# Edits to an antibody Fv against a PadR family regulator

The target is a PadR family transcriptional regulator from the Terrabacteria group.

Target sequence: MDIEDWKSQLKRGSLELCILTLLKNRPYYGYELITVLSNWEIVAAKENTIYPLLRRLTKENFLESYWEDAENGPRRKYYCITPLGIKYLVEMTTQWTYLKLAITDIQKYEEE

Starting Fv, numbered sequentially along each chain: VH: QVQLVQSGAEVKKPGASVKVSCKGSGYTFLDDNLHWVRQAPGQRLEWIGEIDPLFNVRKYNQKFKGRVTLTVDISASTAYMELSSLRSEDTAVYYCARQILLSGGPIALDIWGQGTLVTVSS VL: DVVMTQSPLSLPVTPGEPASISCRSSQSLSPSGVRWQLNWYLQKPGQSPQLLIYGASNRASGVPDRFSGSGSGTDFTLKISRVEAEDVGVYYCMQTLQVPYTFGQGTKVEIK

Modelled complex:
């Protein structure tokens, strides 16, 4: 197992949280999310990863979508977080905090 | 049931600071951002800033940046706005207001505190 | 900053008659979306502001259907189909497209 396998596992465990975190601030369209996430290599993802996630989150009612007529260019499908999605994001953020603290504590387990 | 209750009126001298509190009840405090808006006598409403209690992230009106600090105490379900280096033109009623996120929509401020009069006089 | 301009600034009305308030922004309030970043608030004498309309045209909970909002781009209108005595106060439009969020000057509605 190489480091790229580990990085892939980290991405699978965190990408949903990153997407919902962005969507808490404002709506995004799918390619816009791909572009923004590319700023961080560990969570950068392509269409074949992002769109299935967006579809699942929408099916679970954490997101809604709507079409927007662009002034110049094709129509874009925007995703926005729902109240249910906010509650899920709060839970995910809390559990992420616990994971970070647990890893920190484990690193100090033998320190005494 | 959902309400925001603010601290009482303050009288301050120029150069002082003021800290206004806003206690939320009847909803989950972490779910919704809180905004601060002021209104000087006879003037329009003026947005000061917002705080996201979930991430402890702030946005400020640049007009006030450097003088305003927004904080939260999650365990007390209370937000605070501190405004420093007070001037006479800072005399206003200061409101806190709850943002609800509407699906793909604008920021709606659906619940407002009762307002806190801050008077700055020499 | 996005400048919000209301017209008229003072609106004396006769009870039972319609009223109309205009709000114009210095830039389009949703150039890439169908959801307009515009809200209307009423501040009754001695009270905190209360939300009337969000997203240009959606009534907030508990707001009577005599209130309606319309508009697009840079031009928005609040209408009251039959003014009642309880409708007196100052009406503000607010843009939420970009920070700092800004309000119009206010329109004072009063019974003549």
């Amino acid at each position: 197992m190489d480091i790229e396998d580990w990085k892939s596992q980290l991405k699978r465990g965190s990408l949903e949280l990153c997407i919902l975190t962005l969507l808490k601030n404002r709506p995004y369209y799918g390619y816009e999310l791909i572009t923004v996430l590319s700023n961080w290599e560990i969570v950068a993802a392509k269409e074949n990863t992002i769109y299935p996630l967006l579809r699942r989150l929408t099916k679970e009612n954490f997101l809604e979508s709507y079409w927007e007529d662009a002034e110049n260019g094709p129509r874009r499908k925007y995703y926005c977080i729902t109240p249910l999605g906010i509650k899920y994001l709060v839970e995910m953020t809390t559990q992420w905090t616990y994971l970070k603290l647990a890893i920190t504590d484990i690193q100090k387990y033998e320190e005494e | 049931q959902v309400q925001l209750v603010q601290s009482g009126a303050e009288v301050k001298k120029p150069g002082a600071s003021v800290k206004v509190s806003c206690k939320g009840s009847g909803y989950t405090f972490l779910d919704d951002n809180l905004h601060w808006v002021r209104q000087a006598p006879g003037q329009r409403l003026e947005w000061i800033g917002e705080i996201d209690p979930l991430f402890n992230v702030r946005k400020y009106n640049q007009k006030f940046k450097g003088r305003v600090t927004l904080t939260v105490d999650i365990s007390a379900s209370t937000a605070y706005m501190e405004l420093s280096s007070l001037r006479s033109e800072d005399t206003a009623v200061y409101y806190c207001a709850r943002q609800i996120l509407l699906s793909g929509g604008p920021i709606a401020l659906d619940i407002w505190g009762q307002g806190t009069l801050v008077t700055v006089s020499s | 900053d996005v400048v919000m301009t209301q017209s008229p600034l003072s609106l004396p009305v006769t009870p039972g008659e319609p009223a109309s308030i205009s709000c114009r922004s210095s830039q389009s309030l949703s150039p890439s979306g169908v959801r307009w970043q515009l809200n209307w608030y009423l501040q009754k004498p001695g009270q905190s502001p209360q939300l009337l309309i969000y997203g240009a045209s959606n009534r907030a909970s508990g707001v009577p259907d005599r209130f309606s909002g319309s508009g697009s781009g840079t031009d928005f209108t609040l209408k009251i189909s039959r003014v009642e005595a309880e409708d007196v106060g100052v009406y503000y439009c607010m843009q939420t497209l970009q920070v700092p969020y800004t309000f119009g000057q206010g329109t004072k509605v009063e019974i003549k």

All structures and outcomes described here are model predictions, and none comes from an experiment.

## VL P31R and VL V34T

In the model, the combination of VL P31R and VL V34T seems to hurt binding. Both positions lie in CDR-L1 at the fringe of the interface. In the starting design, which serves as the parent, VL P31 grazes target E71 and VL V34 brushes target Y66, W67 and E68.

The mutant cannot be placed reliably on the target, and such light contacts do not explain the decline. Removing the proline may loosen the loop, but neither edit is tested alone. Both are dropped.

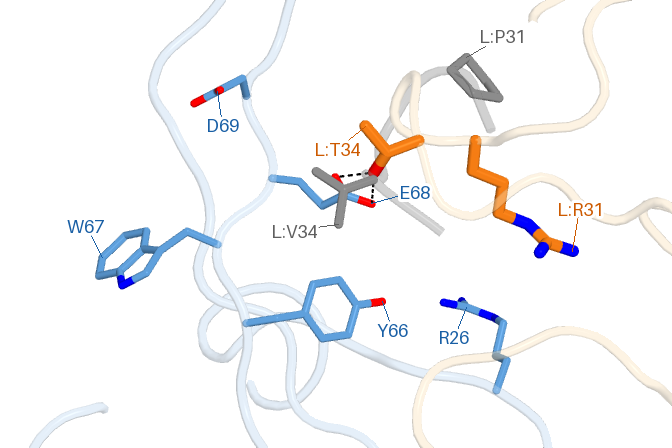
VL V34T and VL P31R are shown with target R26, Y66, W67, E68 and D69, with old side chains in gray, new ones in orange and target residues in blue. Only one of the repeated predictions is pictured each time, with dashes for its possible hydrogen bonds; a bond that most other predictions lack is treated as absent in the text.

## VH L30F and VL V34R

Together, VH L30F and VL V34R compromise predicted affinity for the target. In the parent, VH L30 of CDR-H1 rests against V90 on a target helix, while VL V34 only skims target Y66, W67 and E68.

Both edits enlarge a side chain, and the arginine also adds a positive charge. Crowding at either site could be responsible, although the model offers no dependable binding mode in which to check. The parent is kept.

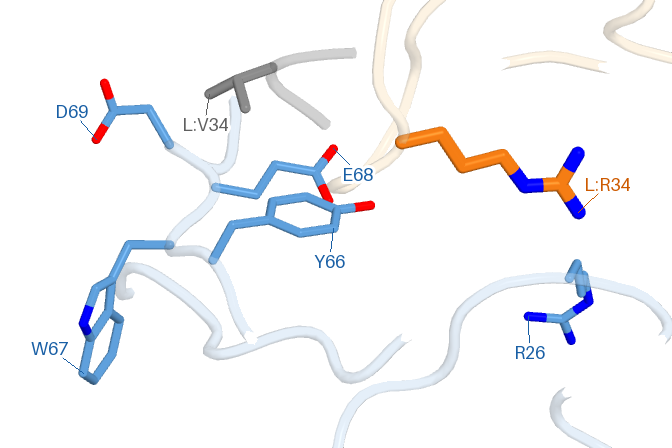
VL V34R is shown with target R26, Y66, W67, E68 and D69, with the mutant superimposed on the parent's pose.

## VH N33H

From what the model says, VH N33H likely diminishes binding. The parent's asparagine, in CDR-H1, forms a hydrogen bond with target K24, the lysine that also makes a salt bridge with VH D52.

The mutant's position on the target is uncertain. Histidine can accept a hydrogen bond, but its ring is larger and more rigid than an amide and may fit poorly beside this charge pair. VH N33 stays.

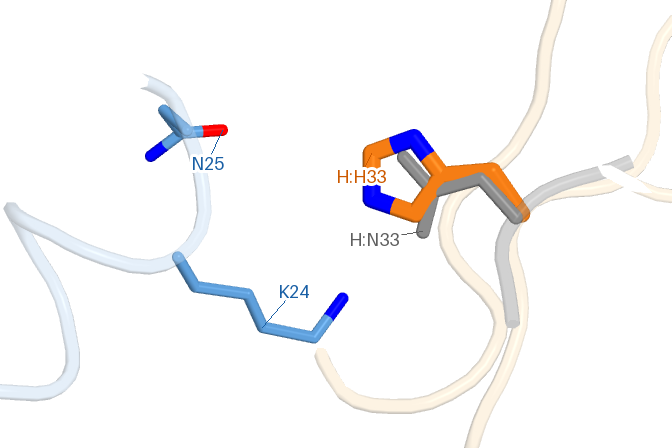
VH N33H is shown with target K24 and N25.

## VH G104A and VL R35V

With VH G104A and VL R35V, the binder is predicted to underperform the parent. VH G104 in CDR-H3 lies just within reach of target P27 and C80, and VL R35 in CDR-L1 leans on Y66 in a target strand.

No trustworthy complex emerges for the mutant. Alanine may restrict a backbone conformation that glycine allows, and valine may be too short to reach the tyrosine ring. The effects cannot be separated, and neither edit is retained.

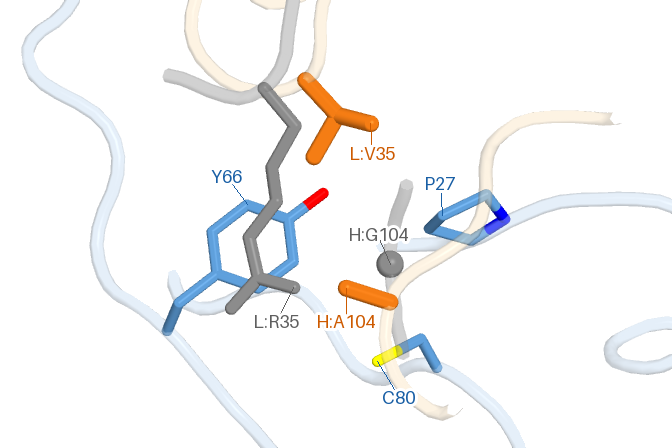
VH G104A and VL R35V are shown with target P27, Y66 and C80.

## VH D31S and VH F55V

Binding after VH D31S and VH F55V is tentatively predicted to be reduced. In the parent, VH D31 of CDR-H1 forms a salt bridge with target K87, and the ring of VH F55 in CDR-H2 lies against target T21 and K24.

Serine removes the negative charge, and valine offers much less nonpolar surface than phenylalanine. Either loss could matter, but the mutant's geometry is too uncertain to say which. The parent is unchanged.

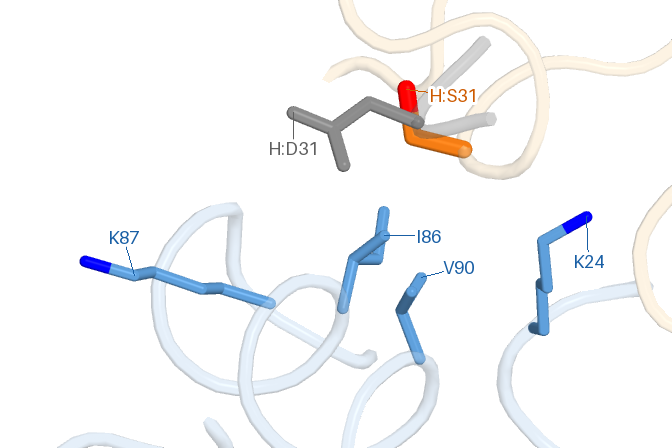
VH D31S is shown with target K24, I86, K87 and V90.

## VH L101I

The VH L101I change seems to do nothing to modelled binding. Leucine at this CDR-H3 position sits against target I86, and isoleucine keeps that contact.

The side chains are alike in size and hydrophobicity, so this part of the target helix appears to tolerate either branching pattern. With no clear gain, VH L101 remains.

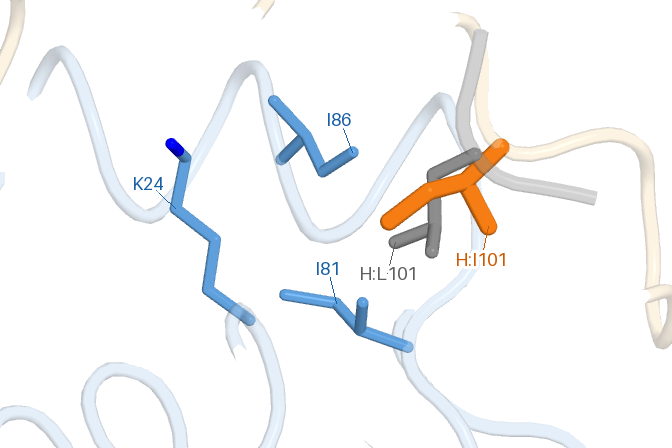
VH L101I is shown with target K24, I81 and I86.

## VH F55R

The VH F55R edit severely compromises predicted affinity. It replaces the aromatic ring that covers target T21 and K24 with a flexible, positively charged side chain, and the model no longer settles on a binding mode.

Arginine probably packs less well here and may be repelled by target K24. Because the edit is made alone, it identifies VH position 55 as sensitive. The phenylalanine is kept.

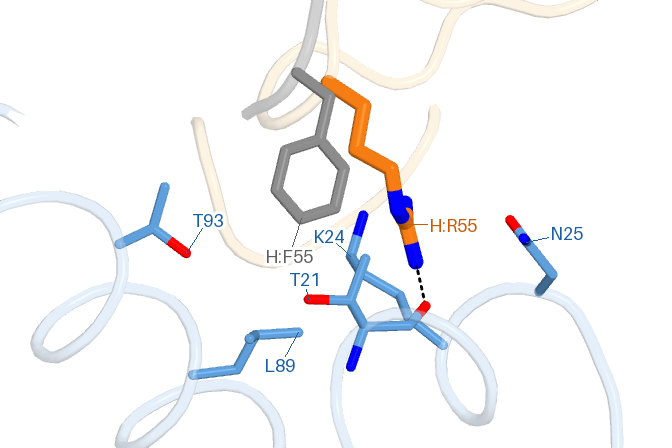
VH F55R is shown with target T21, K24, N25, L89 and T93.

## VH I107Y

According to the model, VH I107Y likely enhances binding. The parent's isoleucine in CDR-H3 has no consistent contact with the target. Tyrosine reaches far enough to pack against target I86 and to hydrogen-bond with the backbone of target K24. Its combination of a nonpolar ring and a polar tip plausibly suits a site where a hydrophobic side chain lies near exposed backbone.

Elsewhere, VH L101 gains contact with target T82, while target K24 loses its hydrogen bond to VH N33 and its packing with VH L54. That hydrogen bond therefore looks dispensable, at least with the tyrosine present. This mutant becomes the parent.

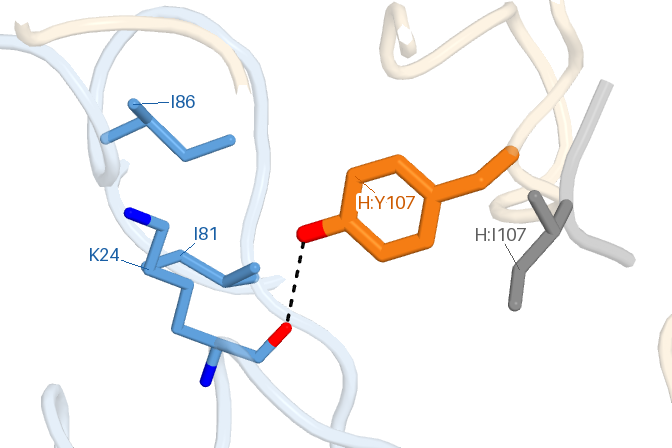
VH I107Y is shown with target K24, I81 and I86.

## VH F55L and VH Y107L

With VH F55L and VH Y107L, the binder is predicted to fall far short of the parent. In that parent, VH F55 lies against target T21, L89 and T93, and VH Y107 engages target I86 and the K24 backbone.

Leucine keeps both positions hydrophobic but lacks the flat ring and, at VH 107, the hydroxyl. The mutant has no reliable placement. Hydrophobicity alone thus seems insufficient at one or both sites, and both aromatic residues stay.

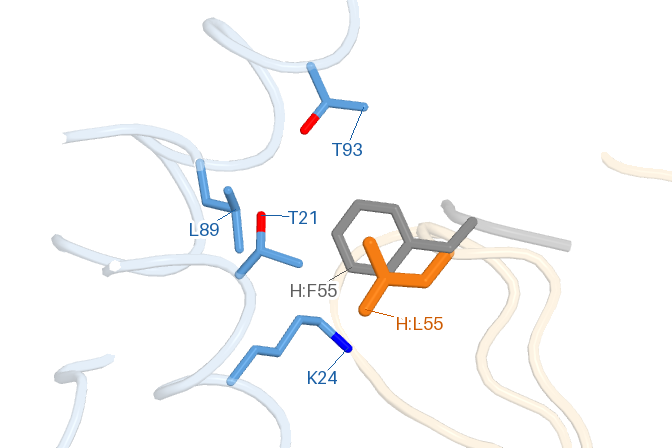
VH F55L is shown with target T21, K24, L89 and T93.

## VL S32N

Predicted binding after VL S32N is, tentatively, unchanged. In the parent, this CDR-L1 serine rests on target Y66. Asparagine hydrogen-bonds to target Y66, packs against both Y66 and E68, and forms a main-chain hydrogen bond with the backbone of target D69.

The added contacts bring no evident benefit, perhaps because exposed polar groups give up comparable bonds to water. The edit is not carried forward.

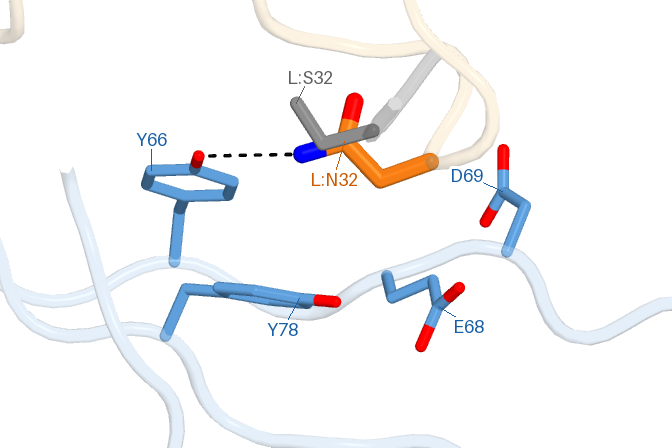
VL S32N is shown with target Y66, E68, D69 and Y78.

## VH N56D and VL P31Q

The pairing of VH N56D and VL P31Q seems to help computed binding. VH position 56, in CDR-H2, makes no lasting target contact as either asparagine or aspartate. In CDR-L1, VL P31 grazes target E68, whereas the glutamine grazes target R26.

These contacts do not explain the gain. The added negative charge might complement the target's lysines at a distance, or the glutamine might alter the shape of its loop, but neither edit can be credited separately. Both enter the parent.

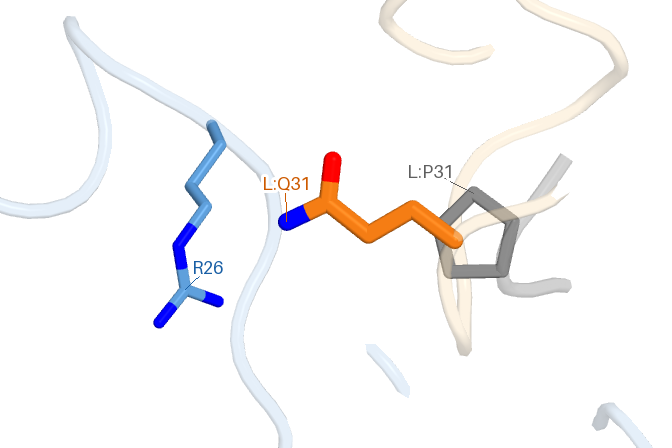
VL P31Q is shown with target R26.

## VH L54Q and VL G33H

From what the model says, VH L54Q with VL G33H likely diminishes binding by a wide margin. In the parent, VH L54 of CDR-H2 sits on the largely nonpolar helical patch formed by target L89, V90 and T93. The backbone of VL G33 in CDR-L1 hydrogen-bonds to target Y66 and E68.

Glutamine would bring a polar amide onto that patch, and histidine would add bulk where the loop closely approaches the target strand. Either could be damaging, though the model finds no convincing complex to distinguish them. Both edits are discarded.

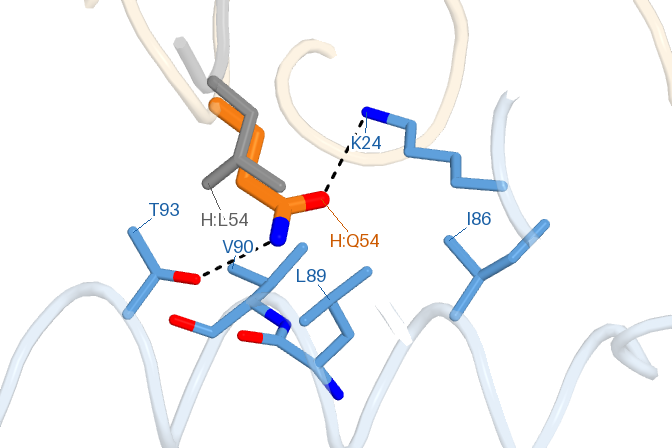
VH L54Q is shown with target K24, I86, L89, V90 and T93.

## VH D32F and VL Q37R

With VH D32F and VL Q37R, the binder is predicted to outperform the parent. VH position 32 in CDR-H1 has no persistent target contact before or after the edit. VL Q37 in CDR-L1 also has none, and the arginine only just reaches target N25 and R26.

However, the Fv shifts on the target and CDR-H3 engages differently. VH S103 gains a hydrogen bond to target E64, and VH G104 forms a backbone-to-backbone hydrogen bond with target I81. VH Y107 moves its hydrogen bond from the backbone of target K24 to that of N25, while VH L101 loses its packing against target I81 and T82.

The benefit may therefore be indirect, arising from how the loops are seated, and it cannot be assigned to one edit. The mutant becomes the parent.

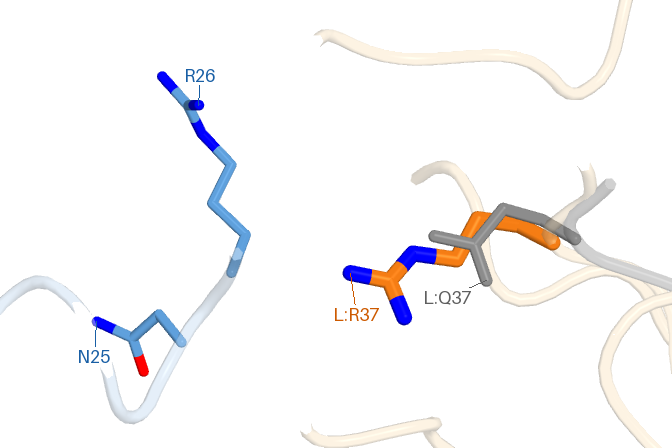
VL Q37R is shown with target N25 and R26.

## VH D31Y and VH V57T

Binding after VH D31Y and VH V57T is tentatively expected to be unchanged. VH D31 gives up its salt bridge with target K87, and the tyrosine instead lies against target K87 and V90. VH position 57 in CDR-H2 makes no regular target contact in either form, and VH L54 regains packing with target K24.

The new packing may offset the lost charge pair, although an effect of VH V57T cannot be excluded. Neither edit is adopted.

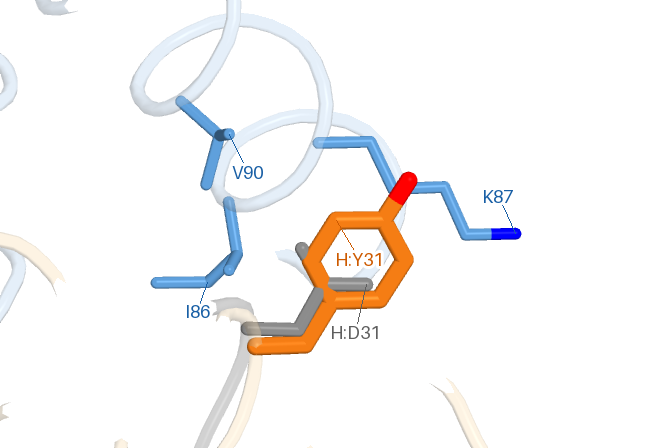
VH D31Y is shown with target I86, K87 and V90.

## VL R35N

The VL R35N change seems to hurt predicted binding greatly. In the parent, this CDR-L1 arginine lies along target E68, forms a salt bridge with it and hydrogen-bonds to the backbone of target D69. The shorter, neutral asparagine holds no stable contact with the target.

Hydrogen bonds also disappear between VL S32 and target Y78, VL G33 and target Y66, and VH G104 and target I81. New contacts from VH N33 and VH L54 to target K24, and from VL W36 to target P27, do not compensate. The arginine's length and charge probably anchor the loop on this acidic stretch, and it is retained.

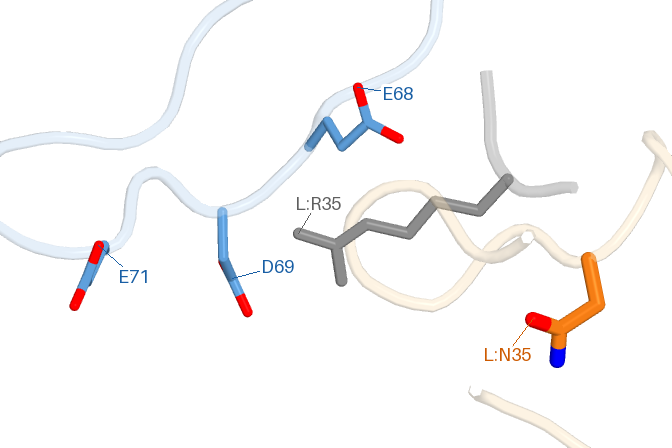
VL R35N is shown with target E68, D69 and E71.

## The resulting design and what the target favors

The best design carries VH D32F, VH N56D, VH I107Y, VL P31Q and VL Q37R. It is predicted to bind far better than the starting Fv, and its interface is modelled with confidence.

Final sequence: VH: QVQLVQSGAEVKKPGASVKVSCKGSGYTFLDFNLHWVRQAPGQRLEWIGEIDPLFDVRKYNQKFKGRVTLTVDISASTAYMELSSLRSEDTAVYYCARQILLSGGPYALDIWGQGTLVTVSS VL: DVVMTQSPLSLPVTPGEPASISCRSSQSLSQSGVRWRLNWYLQKPGQSPQLLIYGASNRASGVPDRFSGSGSGTDFTLKISRVEAEDVGVYYCMQTLQVPYTFGQGTKVEIK

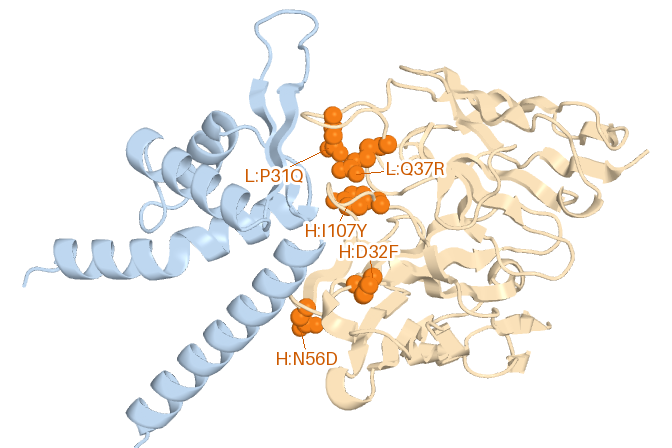
The whole final complex is shown with the target in pale blue, the binder in pale orange and the side chains that differ from the start as orange spheres.

On the target's helices, the predictions favor nonpolar packing flanked by acidic residues. VH L30 and VH L54 together cover target L89, V90 and T93, and the aromatic VH F55 spans target T21, K24, L89 and T93. VH L101 meets target P83 and I86, and isoleucine serves about as well there in the starting design. VH D52 and VH D31 pair with target K24 and K87, respectively, although tyrosine appears tolerable at VH 31.

In CDR-H3, the predictions favor tyrosine at VH 107, where it can reach the target backbone, and this is the only gain traced to a single edit. The small residues VH S103 and VH G104 bond to target E64 and I81. In CDR-L1, the preferred arrangement has a long, positive side chain at VL 35 facing target E68 and D69, with VL S32 and VL G33 bonding to the Y66 and Y78 surface of the target and VL V34 resting on target P27. The other retained edits make little direct contact and are supported only as pairs.

The predictions argue most clearly against arginine at VH 55 and a short, neutral residue at VL 35, and also against histidine at VH 33. Paired edits suggest, less firmly, avoiding aliphatic replacements for VH F55 or VH Y107, a polar residue at VH 54, and added bulk at VL G33 or VH G104.